# Mutating a minibinder against a RelE/ParE family protein

The target was a RelE/ParE family plasmid stabilization system protein from Lactobacillaceae.

Target sequence: MTSEKYQIRFKGAAKQDITSLYNYLKQQFGSQVAHQKVNDLQDSISKLSNLSGLGRDASELSEVLTGYHYLHLTKNTVFYQILSNESRVEILRIYSNRMDVLEHLLSDFTDYDHNE

Starting binder: MSSPNFADLTEKEKYAQQRAAALDLAGDAAELISKTRSERIRRRLRRFRDVFQRDAAEYERRFLAAQ

Co-folded model of the target and the binder:
Amino acid sequence: MTSEKYQIRFKGAAKQDITSLYNYLKQQFGSQVAHQKVNDLQDSISKLSNLSGLGRDASELSEVLTGYHYLHLTKNTVFYQILSNESRVEILRIYSNRMDVLEHLLSDFTDYDHNE
Amino acid sequence: MSSPNFADLTEKEKYAQQRAAALDLAGDAAELISKTRSERIRRRLRRFRDVFQRDAAEYERRFLAAQ
């Protein structure tokens, strides 16, 4: 089974991102749609366990993101870290596409630029 | 066109969706470049735009190679 190559683990912030997404979708569309959309997202993330290059290297965005990767999905961008020696992928954050990703990237580099 | 859920897409279709998502981010970065007066922030946004355009080009390559 190819999925046994890498185990997927969600870090606390990513778990909170999923909870926030579920609550938003539930409020907008009801629990059935919210559950389906979150399951679809989690299935898409599971593809990281079956490959060695689906996402992109985040260090190209900024050197402070060295060691991170990100995966473009239809509505979300998933930031993760590959721990090759442990055969594990740790999901760090799950952002909504469009301006949420850019605002976070700008904030992560220099907070004084964000406030100036 | 009615798109099925991402999890149900073929590999070729997934790459097409990923390319579109990367291009959306590149376009958002380009839009912000035109709206900011800070050259430091514009320089960072240009790098983000260029990286996301490169992501889209990679997904296009995978799309063309997929069965």

Nothing was measured at the bench; all structures and binding outcomes here were computed.

## F6T/R40L/F48I/R54Y

In the starting binder, Phe6 lay against target Ser44 and Leu73, Arg40 was peripheral, and Arg54 paired with target Glu60. Binder Phe48 sat among target Leu61, Leu102, Leu105, Leu106 and Phe109.

All told, this variant was predicted to bind much more weakly. The binder shifted, its Ile48 reached only target Leu105, and the Phe6 contacts and salt bridge disappeared. Lost aromatic packing probably contributed.

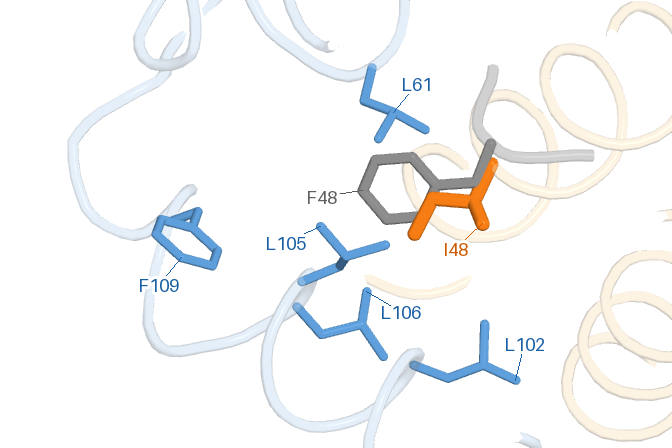
F48I by target Leu61, Leu102, Leu105, Leu106 and Phe109, with the old side chain gray, the new one orange and target residues blue. In every panel, a dashed line is a polar contact in that particular model; the description keeps to bonds found in a majority of the models.

## Q18S/L25F/D28P/R44N

Binder Gln18 hydrogen-bonded to the target's His72 backbone, Leu25 and Asp28 met target Arg98, and Arg44 contacted target Leu106, Phe109 and Thr110.

Against the current lead, still the starting design, predicted binding was far weaker. No reliable docking emerged. Proline within the first helix was a natural suspect, since it disrupts backbone hydrogen bonding and could not replace Asp28's salt bridge.

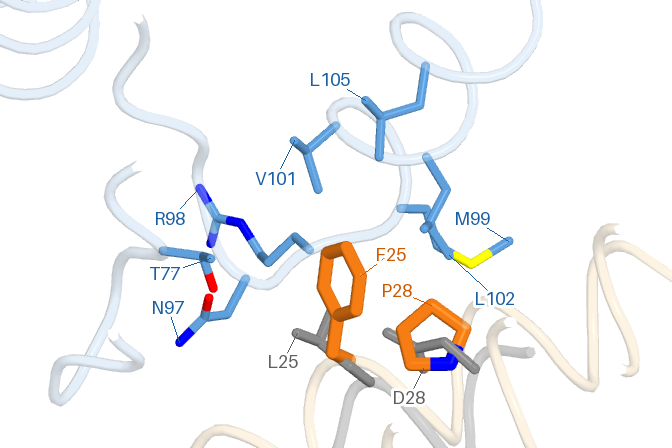
L25F and D28P near target Arg98, Val101 and Leu102.

## D28E/F52M

Binder Asp28 formed a salt bridge with target Arg98, while Phe52 rested on target Leu61, Tyr70 and His72.

With these mutations, the binder was expected to bind less strongly. Glu28 lost the bridge, and Met52 no longer reached target Leu61. Both swaps looked conservative, so side-chain length or shape may have mattered.

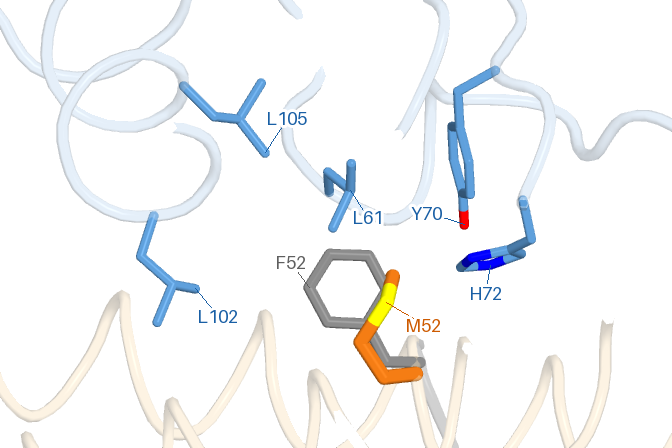
F52M beside target Leu61, Tyr70 and His72.

## K14M/Q17H/Q18D/A30R

Binder Lys14 sat near the like-charged target Lys47, Gln17 grazed target Thr74, and Gln18 bonded to the target's His72 backbone. Binder Ala30 had no lasting partner.

Overall, modelled binding was much weaker. Met14 settled against target Lys47, His17 and Arg30 added little, and Asp18 lost the backbone bond. Aspartate lacks an amide's hydrogen-bond donor, which may have outweighed any relief of repulsion.

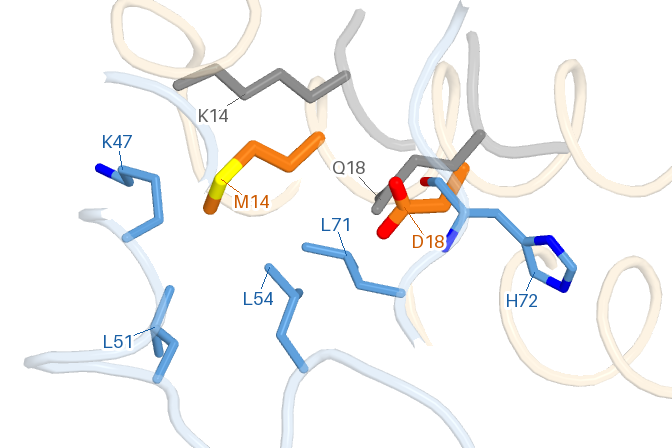
Q18D and K14M with target Lys47, Leu54 and His72.

## K14I/Q18N

These mutations again replaced the binder lysine near target Lys47 and the glutamine bonded to target His72.

Compared with the current lead, predicted binding was stronger, and both were carried forward. Ile14 leaned on target Leu54, while Asn18 kept the backbone bond. Trading a repulsive charge for hydrophobic contact while retaining an amide plausibly helped, although neither mutation was tested alone.

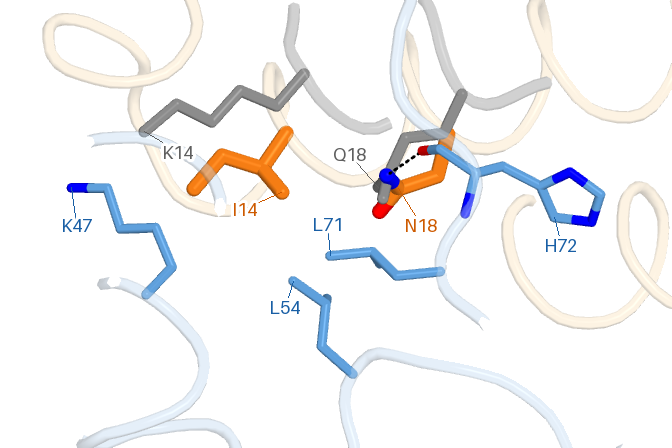
Q18N and K14I with target Lys47, Leu54 and His72.

## L25V/L32I/I41V/Y59F

Binder Leu25 contacted target Asn97 and Val101, Leu32 skimmed target Leu102 and Leu106, and Ile41 met that same Leu106. Binder Tyr59 hydrogen-bonded to the target's Leu54 backbone.

Mutated this way, the binder was predicted to hold less tightly. Val25 moved to target Leu102, and binder positions 32 and 41 changed little. Phe59 stayed against target Arg56 but lacked the hydroxyl for the backbone bond, one possible cost.

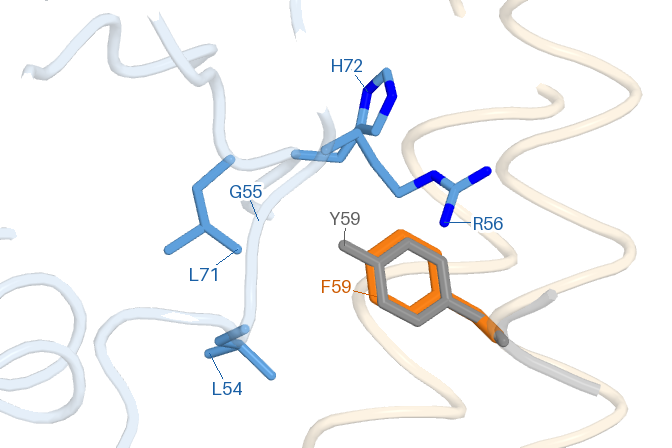
Y59F near target Leu54, Gly55 and Arg56.

## E11P/K35R

Neither Glu11 nor Lys35 of the binder touched the target consistently.

On balance, computed binding was about the same, and the current lead stayed. Both new residues also remained out of contact, which probably explained the tolerance.

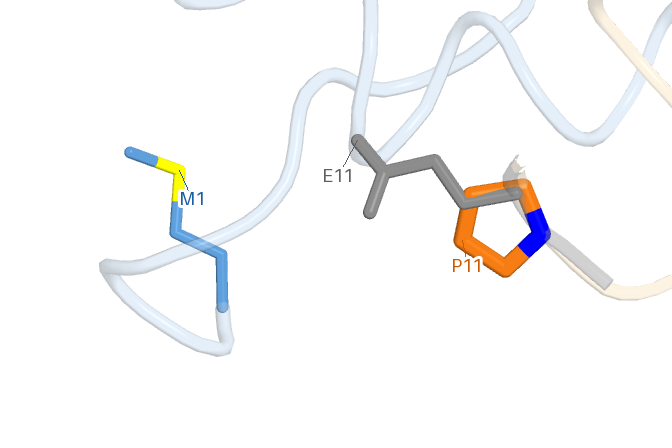
E11P with target Met1.

## Y15D/A22H/L45M/R47Y

Binder Tyr15, Ala22 and Leu45 rested on target Leu54, His72 and Leu106, respectively. Binder Arg47 bonded to the target's Glu60 backbone.

Relative to the current lead, this variant was predicted to be far weaker. Its placement was too uncertain to read contacts from. Charge beside a leucine, or histidine crowding an alanine's space, could have been responsible.

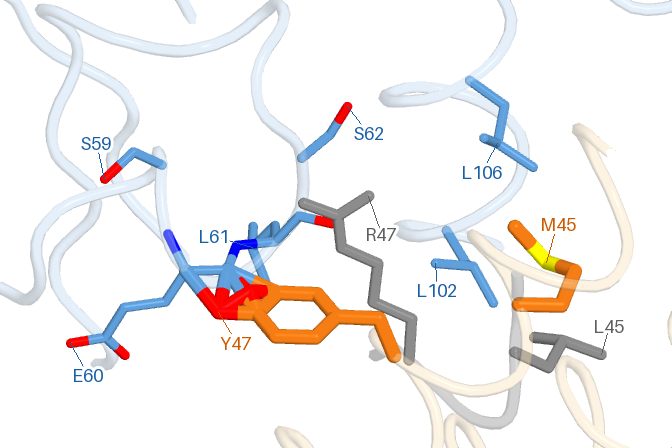
R47Y and L45M near target Glu60, Leu61 and Leu106.

## L32F/V51S/D55M/E58Q

Binder Asp55 made a salt bridge to target Arg56 and hydrogen bonds to target Tyr70 and His72. Binder Val51 covered target Glu60 and Leu61, Glu58 met target Arg56, and Leu32 was marginal.

So altered, the binder was expected to bind much less strongly. It had no dependable binding orientation. Methionine could not reproduce aspartate's polar network, a likely but unisolated cause.

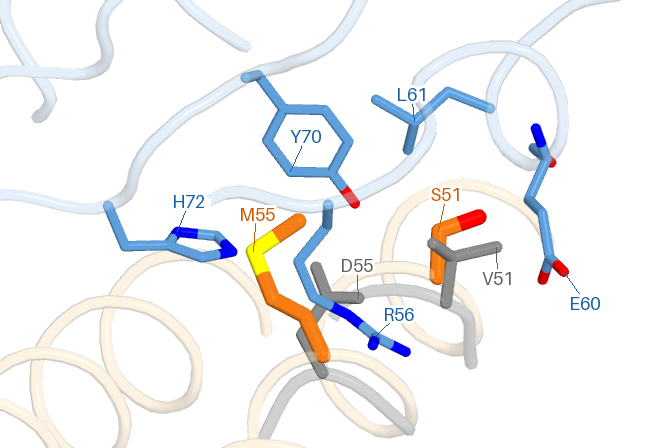
D55M and V51S, overlaid on the earlier design's pose, with target Arg56, Leu61, Tyr70 and His72.

## E11D/N18D/F52D/E58H

Binder Asn18 bonded to target His72, Phe52 lay on target Leu61, Tyr70 and His72, and Glu58 touched target Arg56. Binder Glu11 had no steady partner.

Taken together, these mutations greatly weakened predicted binding. The complex could not be modelled with confidence. Putting a carboxylate into Phe52's largely hydrophobic site was probably costly, as was losing the Asn18 amide.

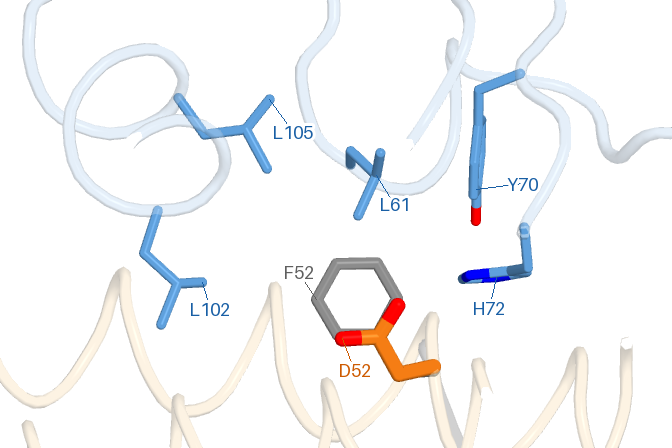
F52D, overlaid on the earlier design's pose, with target Leu61, Tyr70 and His72.

## Q17Y/L25S/R47H/E58Q

Binder Gln17 brushed target Thr74, and Leu25 contacted target Asn97 and Val101. Binder Arg47 and Glu58 engaged the target's Glu60 backbone and Arg56, respectively.

Versus the current lead, the prediction was far weaker binding. With no trustworthy arrangement to inspect, I could only suspect the loss of leucine's hydrophobic surface or arginine's reach.

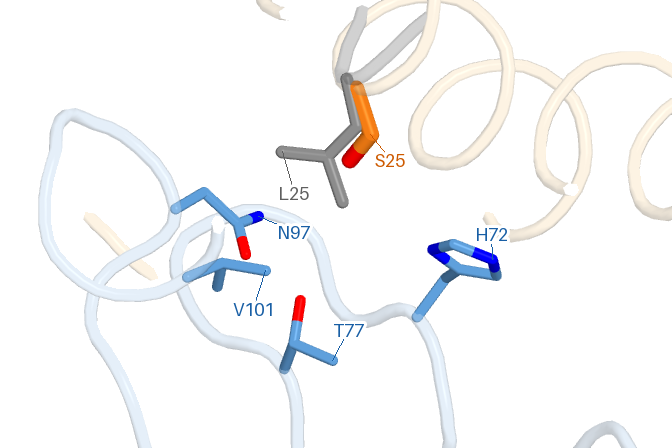
L25S, overlaid on the earlier design's pose, with target Asn97 and Val101.

## N5D/L32V

Binder Asn5 hydrogen-bonded to target Asp40, while Leu32 lightly touched target Leu102 and Leu106.

With this pair, the binder was expected to bind about as strongly, and neither mutation was kept. Asp5 lost its contact, and Val32 still grazed target Leu102. The loop's hydrogen bond apparently contributed little.

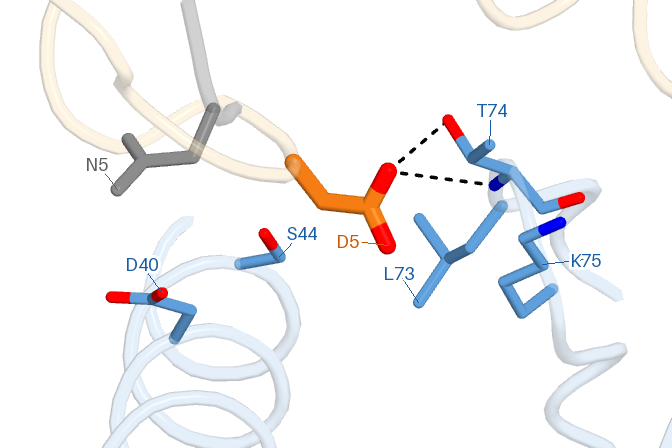
N5D near target Asp40 and Ser44.

## A7F/N18E/R40V/D55E

Binder Ala7 touched target Asp43, Asn18 bonded to target His72, and Asp55 linked target Arg56, Tyr70 and His72. Binder Arg40 made no stable contact.

All told, modelled binding was much weaker. Glu18 and Glu55 kept the hydrogen bonds, and Phe7 reached target Ser44 and Lys47. However, the Arg56 salt bridge vanished, and binder Ile14 left target Leu54. The longer acid at 55 may have fitted poorly.

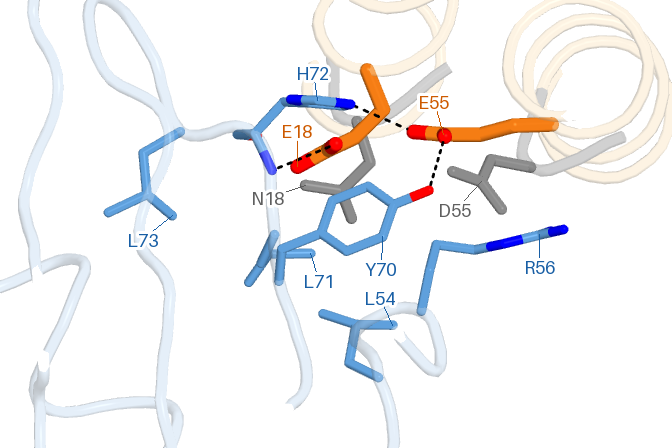
D55E and N18E with target Arg56, Tyr70 and His72.

## N5S/R44Q

Binder Asn5 bonded to target Asp40, and Arg44 lay along target Leu106.

This variant and the current lead were predicted to be roughly equivalent, so the lead stood. Ser5 disengaged and Gln44 made only glancing contact, while binder Arg47 gained a bond to the target's Leu61 backbone. Neither original side chain seemed essential.

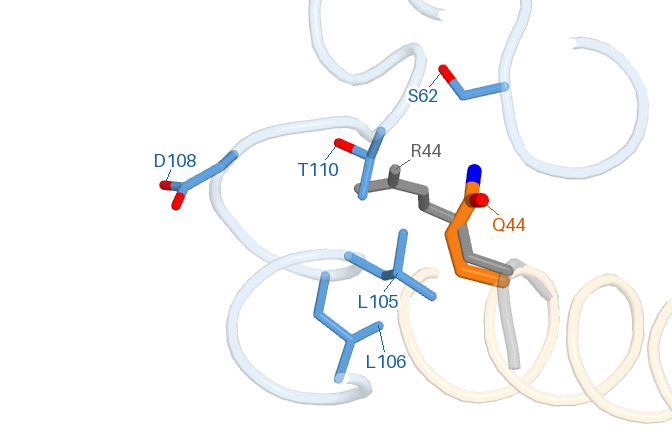
R44Q near target Leu106 and Thr110.

## F6D/N18Q/R44E/Y59F

Binder Phe6 contacted target Ser44, Leu54 and Leu73, and Arg44 met target Leu106. Binder Asn18 and Tyr59 bonded to the target backbone at His72 and Leu54, respectively.

Carrying these mutations, the binder was predicted to bind less strongly. Asp6 came away, Glu44 scarcely reached target Leu106, and Phe59 lost its hydrogen bond. Gln18 bonded to both backbone sites, apparently without making up the difference.

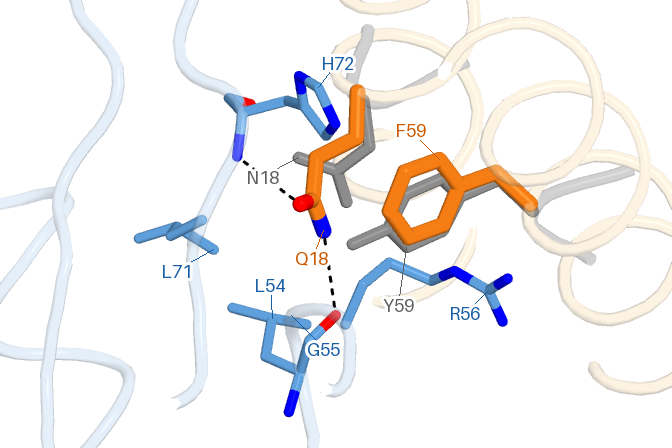
Y59F and N18Q with target Leu54, Arg56 and His72.

## Q17N/A21I/D24E/R44K

Binder Gln17 only skimmed target Thr74, and Asp24 had no steady contact in the current lead. Binder Ala21 and Arg44 touched target His72 and Leu106, respectively.

Altogether, this variant was predicted to bind more strongly, and it became the current lead. Asn17 bonded to the target backbone at His72 and Leu73, and Glu24 formed a salt bridge with target Arg98, perhaps thanks to its extra reach. Ile21 and Lys44 kept their predecessors' partners. The new polar contacts offered a likely explanation, though no single mutation could be credited.

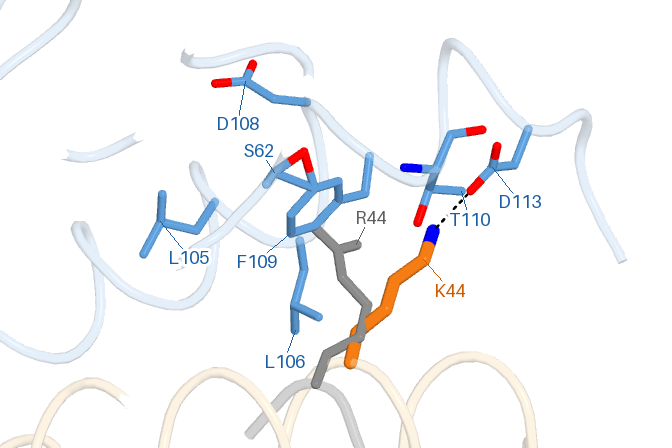
R44K near target Leu106, Phe109 and Thr110.

## N18A/A29G

Binder Asn18 both rested on target His72 and bonded to its backbone, while Ala29 grazed target Leu102.

Set against the current lead, computed binding was far weaker. Ala18 lost the bond and most of the contact, and neighbouring Asn17 lost its bond to target Leu73. That suggested the amide mattered, although glycine might also have loosened the helix.

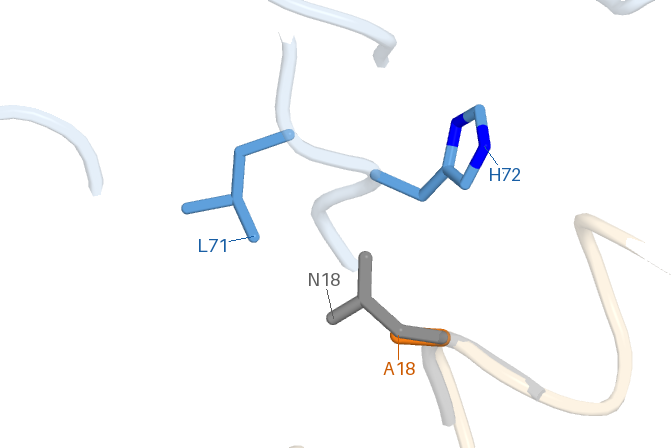
N18A beside target Leu71 and His72.

## N5S/N18Q/I21N/K44E

Binder Asn5 now bonded to target Ser44, Asn18 and Ile21 engaged target His72, and Lys44 lay on target Leu106.

After these mutations, the binder was expected to bind less tightly. Gln18 switched to the target's Leu54 backbone, and binder Asn17 also lost its His72 bond. Ser5 and Asn21 still made contact, while Glu44 hardly did. Losing both bonds to target His72 was a plausible cause.

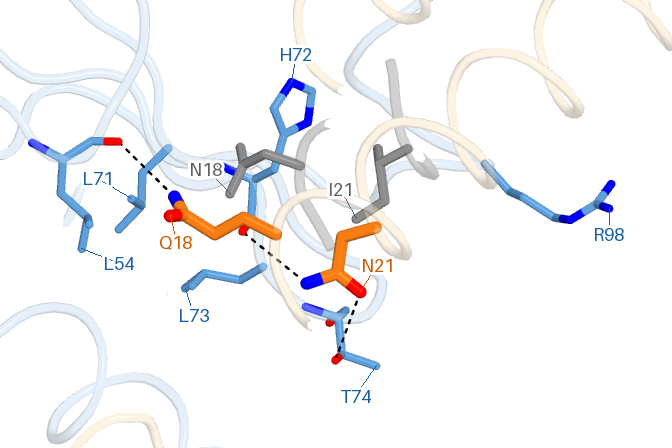
I21N and N18Q with target Leu54, His72 and Leu73.

## The final design and what the predictions favored

The best design carried K14I/Q17N/Q18N/A21I/D24E/R44K. It was predicted to bind far more strongly than the start, with a confidently modelled interface.

Final sequence: MSSPNFADLTEKEIYANNRAIALELAGDAAELISKTRSERIRRKLRRFRDVFQRDAAEYERRFLAAQ

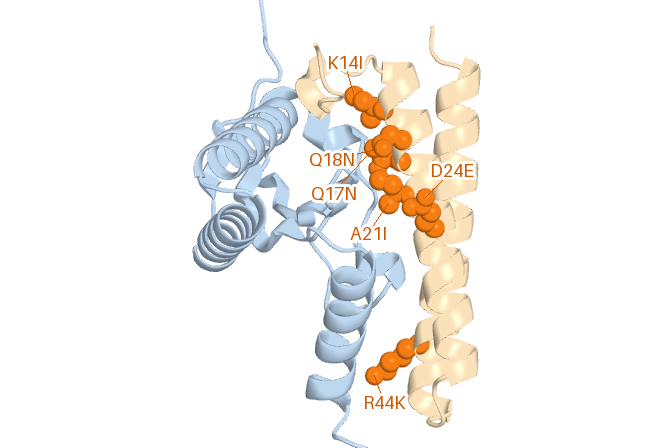
The final complex, with the target pale blue, the binder pale orange and side chains that differ from the start as orange spheres.

Mutations always came in groups, so preferences at single positions remained inferences. On the binder's first helix, the predictions favored short amides at 17 and 18 to bond with the target backbone around His72. They also favored hydrophobic residues at 14, 21 and 25, facing target Leu54, His72 and Val101, and the acids Glu24 and Asp28 beside target Arg98.

On the second helix, the favored designs kept Phe48 and Phe52 against the target surface formed by Leu61, Tyr70, Leu105 and Leu106. They retained Asp55 for target Arg56 and Tyr70, Arg47 and Arg54 for target Glu60, and Tyr59's hydroxyl for the target's Leu54 backbone. In the binder's loop, they kept the aromatic Phe6.

Binder positions 5, 11, 32, 35 and 44 tolerated some change. The predictions argued against acids at binder positions 6, 18, 44 or 52, proline or glycine around 28 and 29, and lengthening Asp28 or Asp55 to glutamate, since those variants kept the charge but lost the salt bridge.